# Mutating a nanobody against bacterial acylphosphatase

The target is a bacterial acylphosphatase: MKQQIHVWYAGRVQGVGFRMTAEEAAHRTAVVGWVKNLRDGRVELVAEGEKQQLIELVDSIRYGPMRNFIQHIHVEWNPATNAFTKFGIRYF

The binder starts as this nanobody: QLQLVESGGGLVQAGGSLRLSCTASGSALNMGWFRQGPGKEREFVAYIARLSGATYYADSVKGRFTISRDNAKNTLYLQMNSLKSEDTAVYYCAASSLPLGLGDVWGKGTRVTVSS

Folding the sequences together gives this model.
């Protein structure tokens, strides 16, 4: 059953290639959604897929190449909207 | 509730090798190793994803440590080569469970002491 994960990353997460790394992890786990920078300095990610794929995505970002830039992670689980067909970086 | 039991710790000379094991009481998603040295906070060592098999390592152990798992036996391994005194720590097995991810479940730890 598809679900949605909604994640906020705080720390030194902008200007370091974080969104590109998150996009690569999302493609490897075959999830759909988006990642974007927020004006307050955080990075926001929304992904939809199977629960195991979503957990692998979050863990891959948390312990992957950008791990030392992340100071705090907030995660919310929601029903899937089925509104996405790919995973991409948003700029707004 | 998933339970994790580590084994394989002990005293070893610098430059030596050890293999740690962690047996899970059931199927786990992602798994990893953390360690806590004397007077230090617990730090990430290595991670292995269940679905993709992707591995990640702390910079301090890259090229020396290898994480692996045997899903049929519910067992996680850490092969530690070229050990250094700074590798002395209690090593903890960690697993992800739904819904929270890696670090939801911890073992009691196994002590590794590297002597010079």
């Amino acid at each position: 059953m598809k679900q949605q994960i909604h994640v906020w990353y705080a720390g030194r997460v902008q200007g370091v290639g974080f969104r590109m790394t998150a996009e690569e992890a999302a493609h490897r786990t075959a999830v759909v959604g988006w990642v974007k920078n927020l004006r307050d300095g955080r990075v926001e990610l929304v992904a939809e897929g199977e629960k195991q794929q979503l957990i692998e995505l979050v863990d891959s970002i948390r312990y992957g190449p950008m791990r030392n830039f992340i100071q705090h992670i907030h995660v919310e689980w929601n029903p899937a909207t089925n509104a996405f067909t790919k995973f991409g970086i948003r700029y707004f | 509730q998933l339970q994790l039991v580590e084994s394989g710790g002990g005293l070893v000379q610098a430059g030596g090798s050890l293999r740690l094991s962690c047996t899970a009481s059931g199927s786990a998603l992602n798994m990893g190793w953390f360690r806590q040295g004397p007077g230090k906070e617990r730090e990430f060592v290595a991670y292995i994803a269940r679905l993709s098999g992707a591995t990640y390592y702390a910079d301090s152990v890259k090229g020396r440590f290898t994480i692996s798992r045997d899903n049929a036996k519910n067992t996680l391994y850490l092969q530690m080569n070229s050990l250094k005194s700074e590798d002395t720590a209690v090593y903890y097995c960690a697993a992800s469970s739904l819904p929270l991810g890696l670090g939801d479940v911890w073992g009691k730890g196994t002590r590794v002491t590297v002597s010079s």

The site is mostly helical, centred on the target's stretch from Lys51 to Arg67, with Trp77 on a nearby strand. It offers acidic Glu56 and Asp59, basic Arg62 and Arg67, and packing surfaces at Ile55 and Tyr63. Numbering runs sequentially along each chain, without an antibody scheme.

All structures and binding effects here are computed, not measured. Each variant is compared with its parent, the best design so far.

## Y56R

What happens when arginine replaces the binder's Tyr56, beside CDR2? Y56R underperforms in silico. The tyrosine lies against the target's Ser60, Tyr63, Gly64 and Pro65 and hydrogen-bonds to its Arg28. With arginine, the model finds no reliable binding arrangement, perhaps because that surface needs a ring.

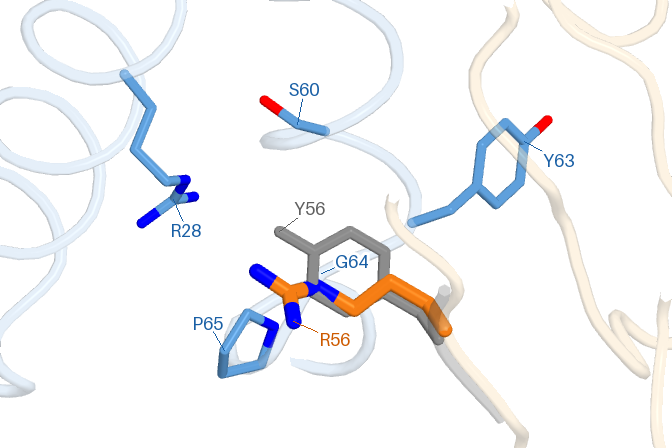
Y56R is shown with the old side chain gray, the new one orange, and target Arg28, Ser60, Tyr63, Gly64 and Pro65 blue. In every panel, a dashed line is a polar contact in that particular model; the text counts only contacts that most of the models share.

## N30Y

How does tyrosine fare in place of the binder's Asn30, in CDR1? N30Y is expected to be a weaker binder. Asparagine touches target Asp59 and hydrogen-bonds to it, whereas the variant cannot be placed with confidence. A long aromatic side chain may overshoot so close a partner.

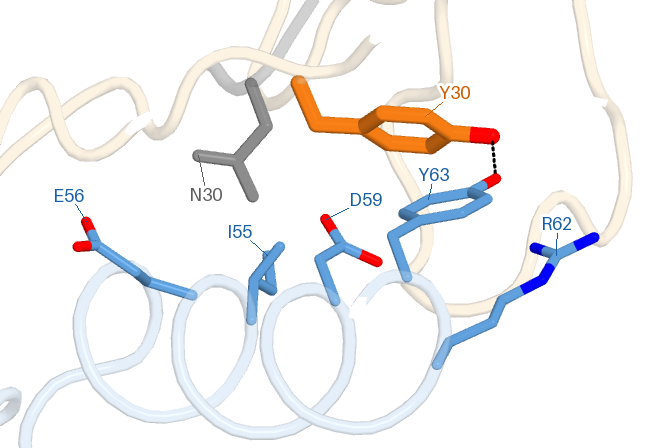
N30Y appears with target Ile55, Glu56, Asp59, Arg62 and Tyr63.

## N30H

And histidine at the same position? N30H also underperforms in silico, and its placement is uncertain. Histidine can donate a hydrogen bond, but its ring, like tyrosine's, probably cannot copy the small amide's fit against target Asp59.

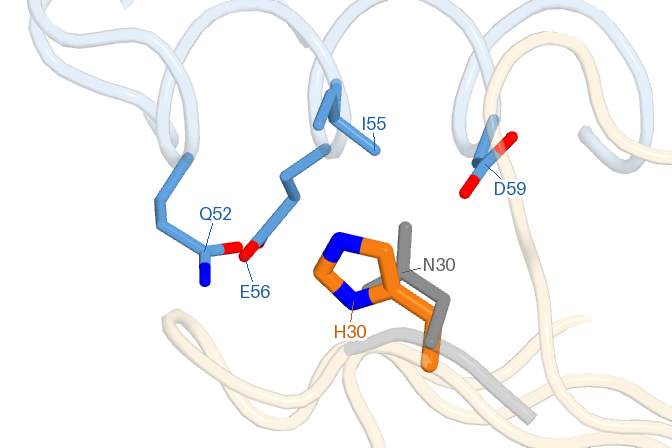
Target Gln52, Ile55, Glu56 and Asp59 are drawn around N30H.

## A49N

What does asparagine do in place of the binder's Ala49, in CDR2? By the model, A49N is much less likely to bind. Alanine rests against target Glu56, while the variant yields no convincing complex. A polar amide may be costly to bury here without a well-placed partner.

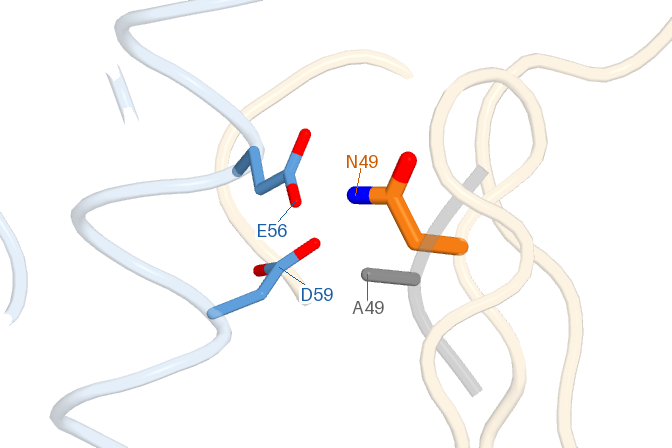
A49N is shown beside target Glu56 and Asp59.

## Y56K

Suppose the binder's Tyr56 becomes lysine: what follows? Y56K underperforms badly in silico. No dependable pose emerges, just as with arginine. Both results suggest that a flexible, charged chain is a poor substitute for a flat ring over target Tyr63 and Gly64.

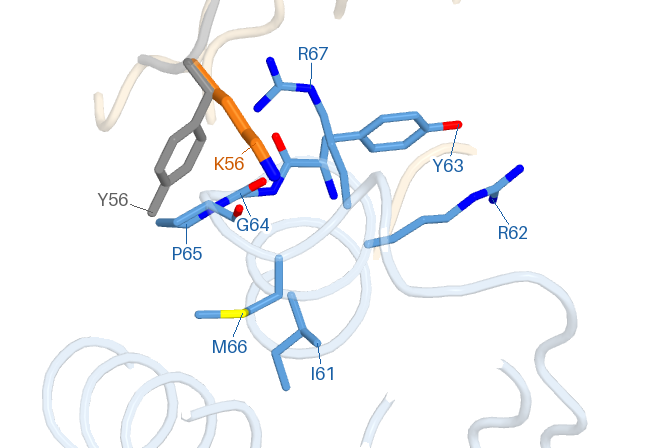
Y56K is laid onto the parent's pose, with target residues Ile61 through Arg67.

## L51D

How does the binder respond to aspartate at Leu51, in CDR2? The model expects L51D to be a weaker binder. Leucine contacts the target's Gln52, Gln53 and Glu56, with a backbone hydrogen bond to the last. Aspartate loses these contacts and brings a negative charge close to that glutamate, so repulsion probably adds to the cost.

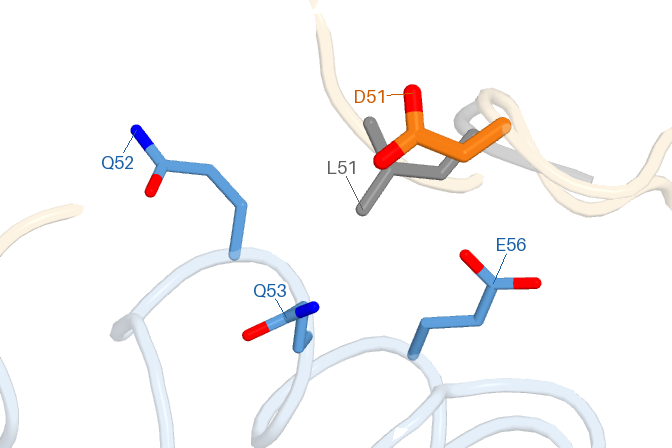
L51D appears with target Gln52, Gln53 and Glu56.

## Y56W

What about tryptophan for the binder's Tyr56? Y56W performs about as well as the parent in silico and is not carried forward. It keeps contact with the target's Tyr63, Gly64 and Pro65 but gives up Ser60 and the hydrogen bond to Arg28. Aromatic packing therefore seems to matter more than that bond.

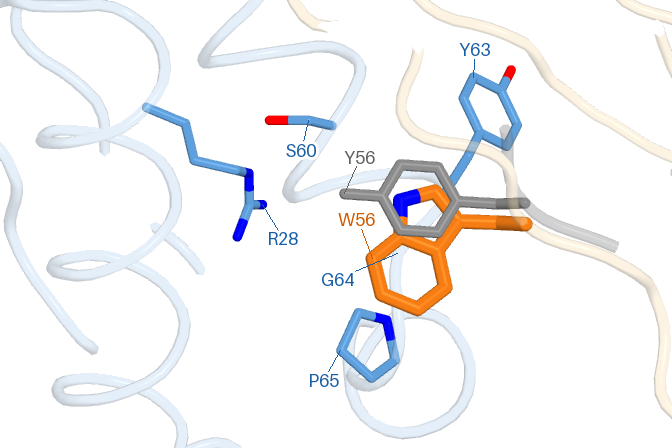
Y56W is seen against target Arg28, Ser60, Tyr63, Gly64 and Pro65.

## S96R

What changes if the binder's Ser96, in CDR3, becomes arginine? S96R far outperforms the parent in silico and takes its place. Serine only grazes target Ile55 and Asp59. Arginine packs against both and forms a salt bridge with the aspartate, plausibly because it combines reach with a complementary charge.

Other contacts shift too. Binder Leu98 trades target Ile55 for Gln52 and a backbone hydrogen bond to Lys51, while binder Leu102 picks up that isoleucine. Packing is lost between binder Asn30 and target Asp59, and between binder Tyr56 and target Pro65.

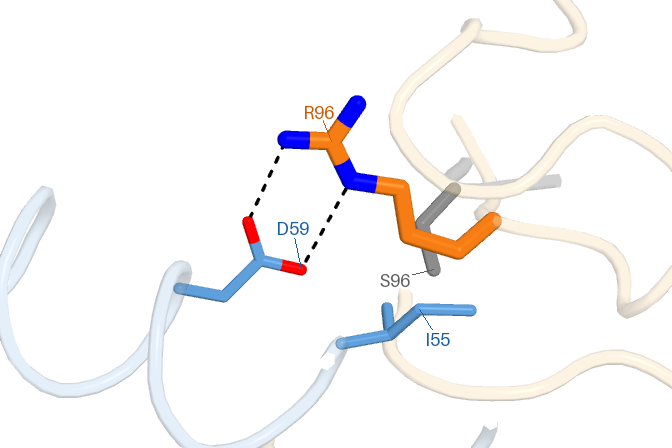
S96R is shown with target Ile55 and Asp59.

## S97W

One residue along, what does tryptophan do at the binder's Ser97? S97W is expected to be a much weaker binder than its Arg96 parent. Serine scarcely meets target Ile55, and the variant has no trustworthy pose. Losing so faint a contact does not explain the result, though the loop may lack room for a large ring.

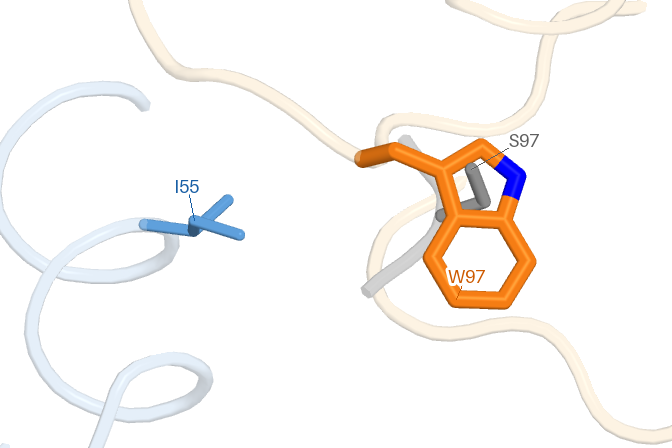
S97W appears beside target Ile55.

## L102W

How does tryptophan fare at the binder's Leu102, further along CDR3? L102W is far less likely to bind, by the model. In the current parent, leucine nestles among the target's Ile55, Val58, Val75 and Trp77. The variant cannot be positioned reliably, suggesting that tryptophan is too bulky for this hydrophobic patch.

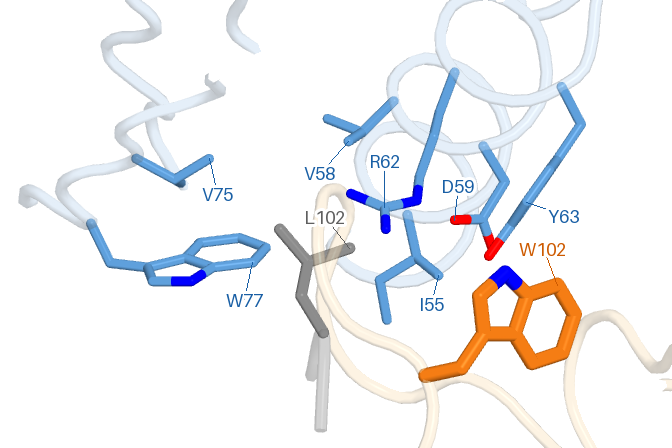
L102W is laid onto the parent's pose, with target residues including Ile55, Val58, Val75 and Trp77.

## L102V

And valine there instead? L102V underperforms by a wide margin in silico. The shorter side chain keeps no consistent hold on the target. Binder Leu98 also loses its bond to target Lys51 and its contact with Gln52, although binder Pro99 gains packing on target Trp77. Taken with tryptophan, this implies that size and shape matter as well as hydrophobicity.

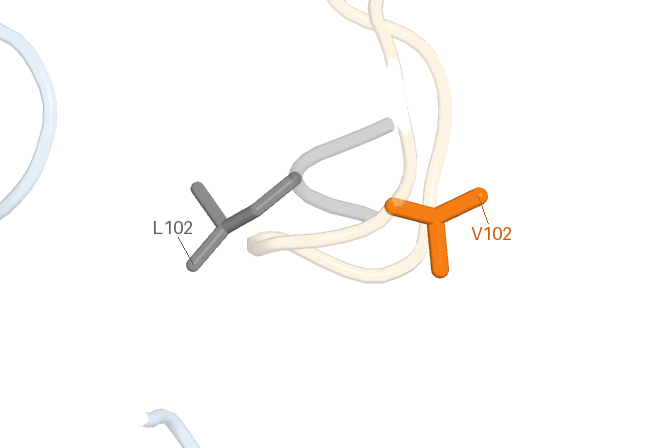
L102V is shown with the parent laid onto the new pose and no target residue near enough to draw.

## R96E

What follows from swapping the binder's Arg96 for glutamate? The prediction for R96E is a much weaker binder. Glutamate cannot reproduce the salt bridge to target Asp59, and no credible complex emerges. The two carboxylates would be expected to repel.

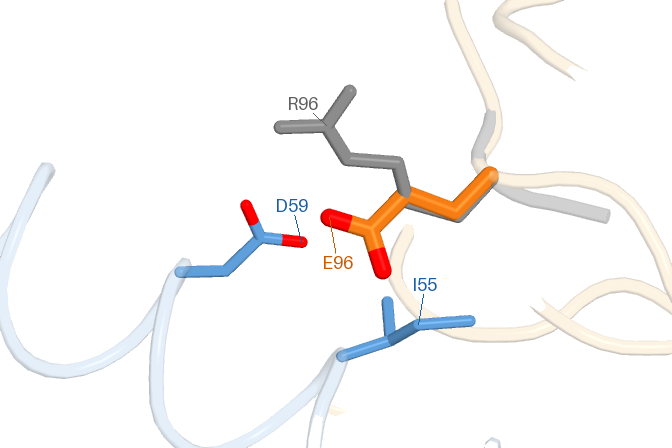
R96E is laid onto the parent's pose beside target Ile55 and Asp59.

## A49L

What does leucine do at the binder's Ala49? A49L is expected to be a much stronger binder and becomes the parent, keeping Arg96. Alanine reaches only the target's Glu56, whereas leucine extends across Asp59 and Ser60 too. Binder Asn30 also regains its packing on target Asp59.

Even polar residues offer carbon surfaces to pack against. Leucine and asparagine have similar outlines, so their opposite outcomes suggest that this spot favors nonpolar bulk.

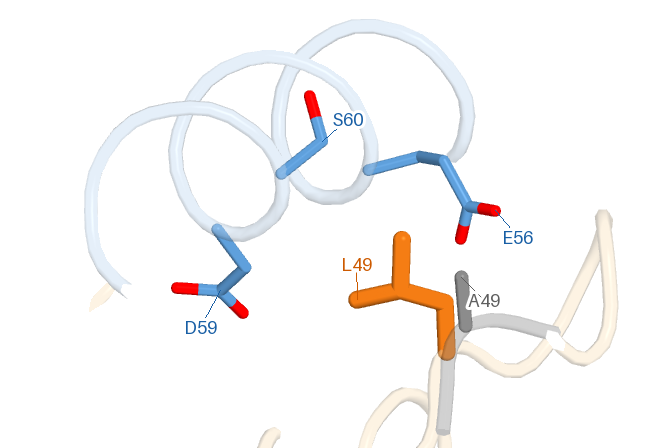
A49L appears with target Glu56, Asp59 and Ser60.

## R96A

With Leu49 in place, what if the binder's Arg96 becomes alanine? R96A underperforms heavily in silico. Alanine merely brushes the target's Asp59, losing the salt bridge and the packing on Ile55.

The mutation does remove a positive charge near target Arg62, which now pairs with binder Asp104, and binder Lys62 no longer sits near the like-charged target Arg67. These changes apparently fall well short of compensating.

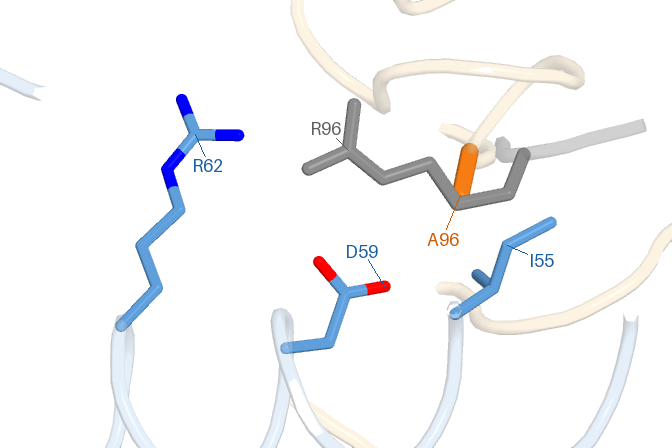
R96A is shown with target Ile55, Asp59 and Arg62.

## L49P

How does proline compare with the binder's Leu49? By the model, L49P is much less likely to bind. Proline retains contact only with target Glu56. Target Asp59 also loses its packing with binder Asn30 and its hydrogen bond with binder Tyr47, although binder Tyr56 regains its bond to target Arg28. Proline is nonpolar, but it lacks leucine's reach and may distort the backbone.

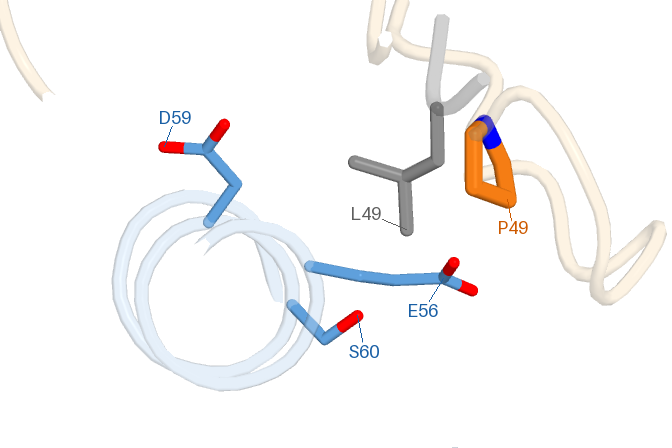
L49P is seen beside target Glu56, Asp59 and Ser60.

## L29Y

What happens with tyrosine at the binder's Leu29, in CDR1? L29Y underperforms in silico. Tyrosine keeps leucine's contacts with target Gln52 and Ile55 and adds a hydrogen bond to the Gln52 backbone. However, binder Leu98 stops packing against target Lys51, and binder Leu102 parts from target Trp77. Those losses may outweigh the new bond.

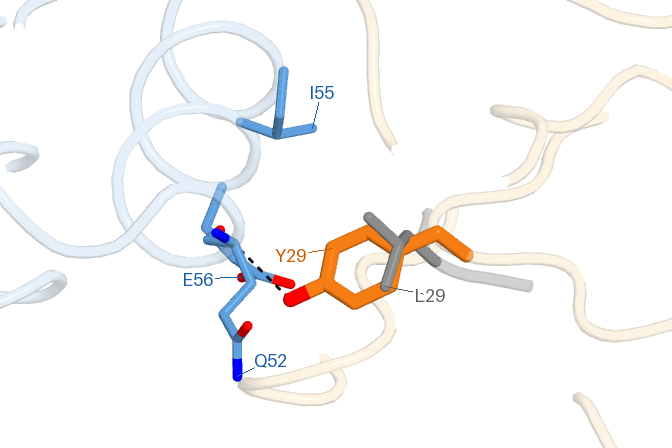
L29Y appears with target Gln52, Ile55 and Glu56.

## What this target wants

The best design is A49L/S96R, expected to be a much stronger binder than the start: QLQLVESGGGLVQAGGSLRLSCTASGSALNMGWFRQGPGKEREFVAYILRLSGATYYADSVKGRFTISRDNAKNTLYLQMNSLKSEDTAVYYCAARSLPLGLGDVWGKGTRVTVSS

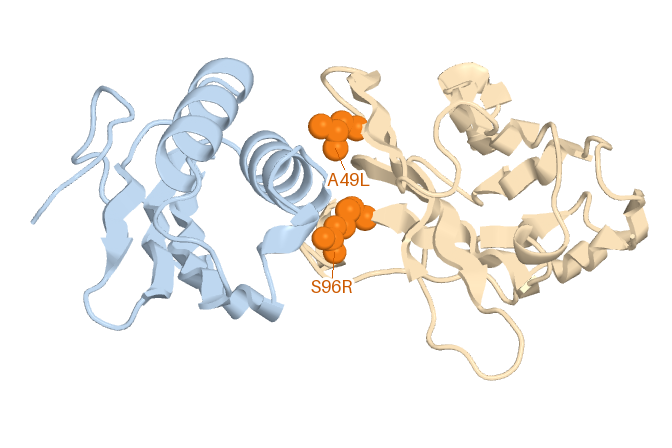
The final complex shows the target in pale blue and the binder in pale orange, with the A49L/S96R side chains as orange spheres.

The predictions favor a binder that surrounds target Asp59. On the binder, Arg96 supplies a salt bridge, Asn30 and Tyr47 supply hydrogen bonds, and Leu49 lays a nonpolar side chain along the helix.

Around that centre, they favor leucine at binder position 102 for the target's Ile55, Val58, Val75 and Trp77, and leucines at binder positions 29 and 51 near target Gln52. Binder position 56 does best with an aromatic ring, tyrosine or tryptophan, over target Tyr63 and Gly64.

On the binder, the predictions argue against acids at 51 or 96, short side chains at 96, basic ones at 56, and asparagine or proline at 49. They also disfavor the rings tried at 29, 30, 97 and 102, and shortening Leu102 to valine.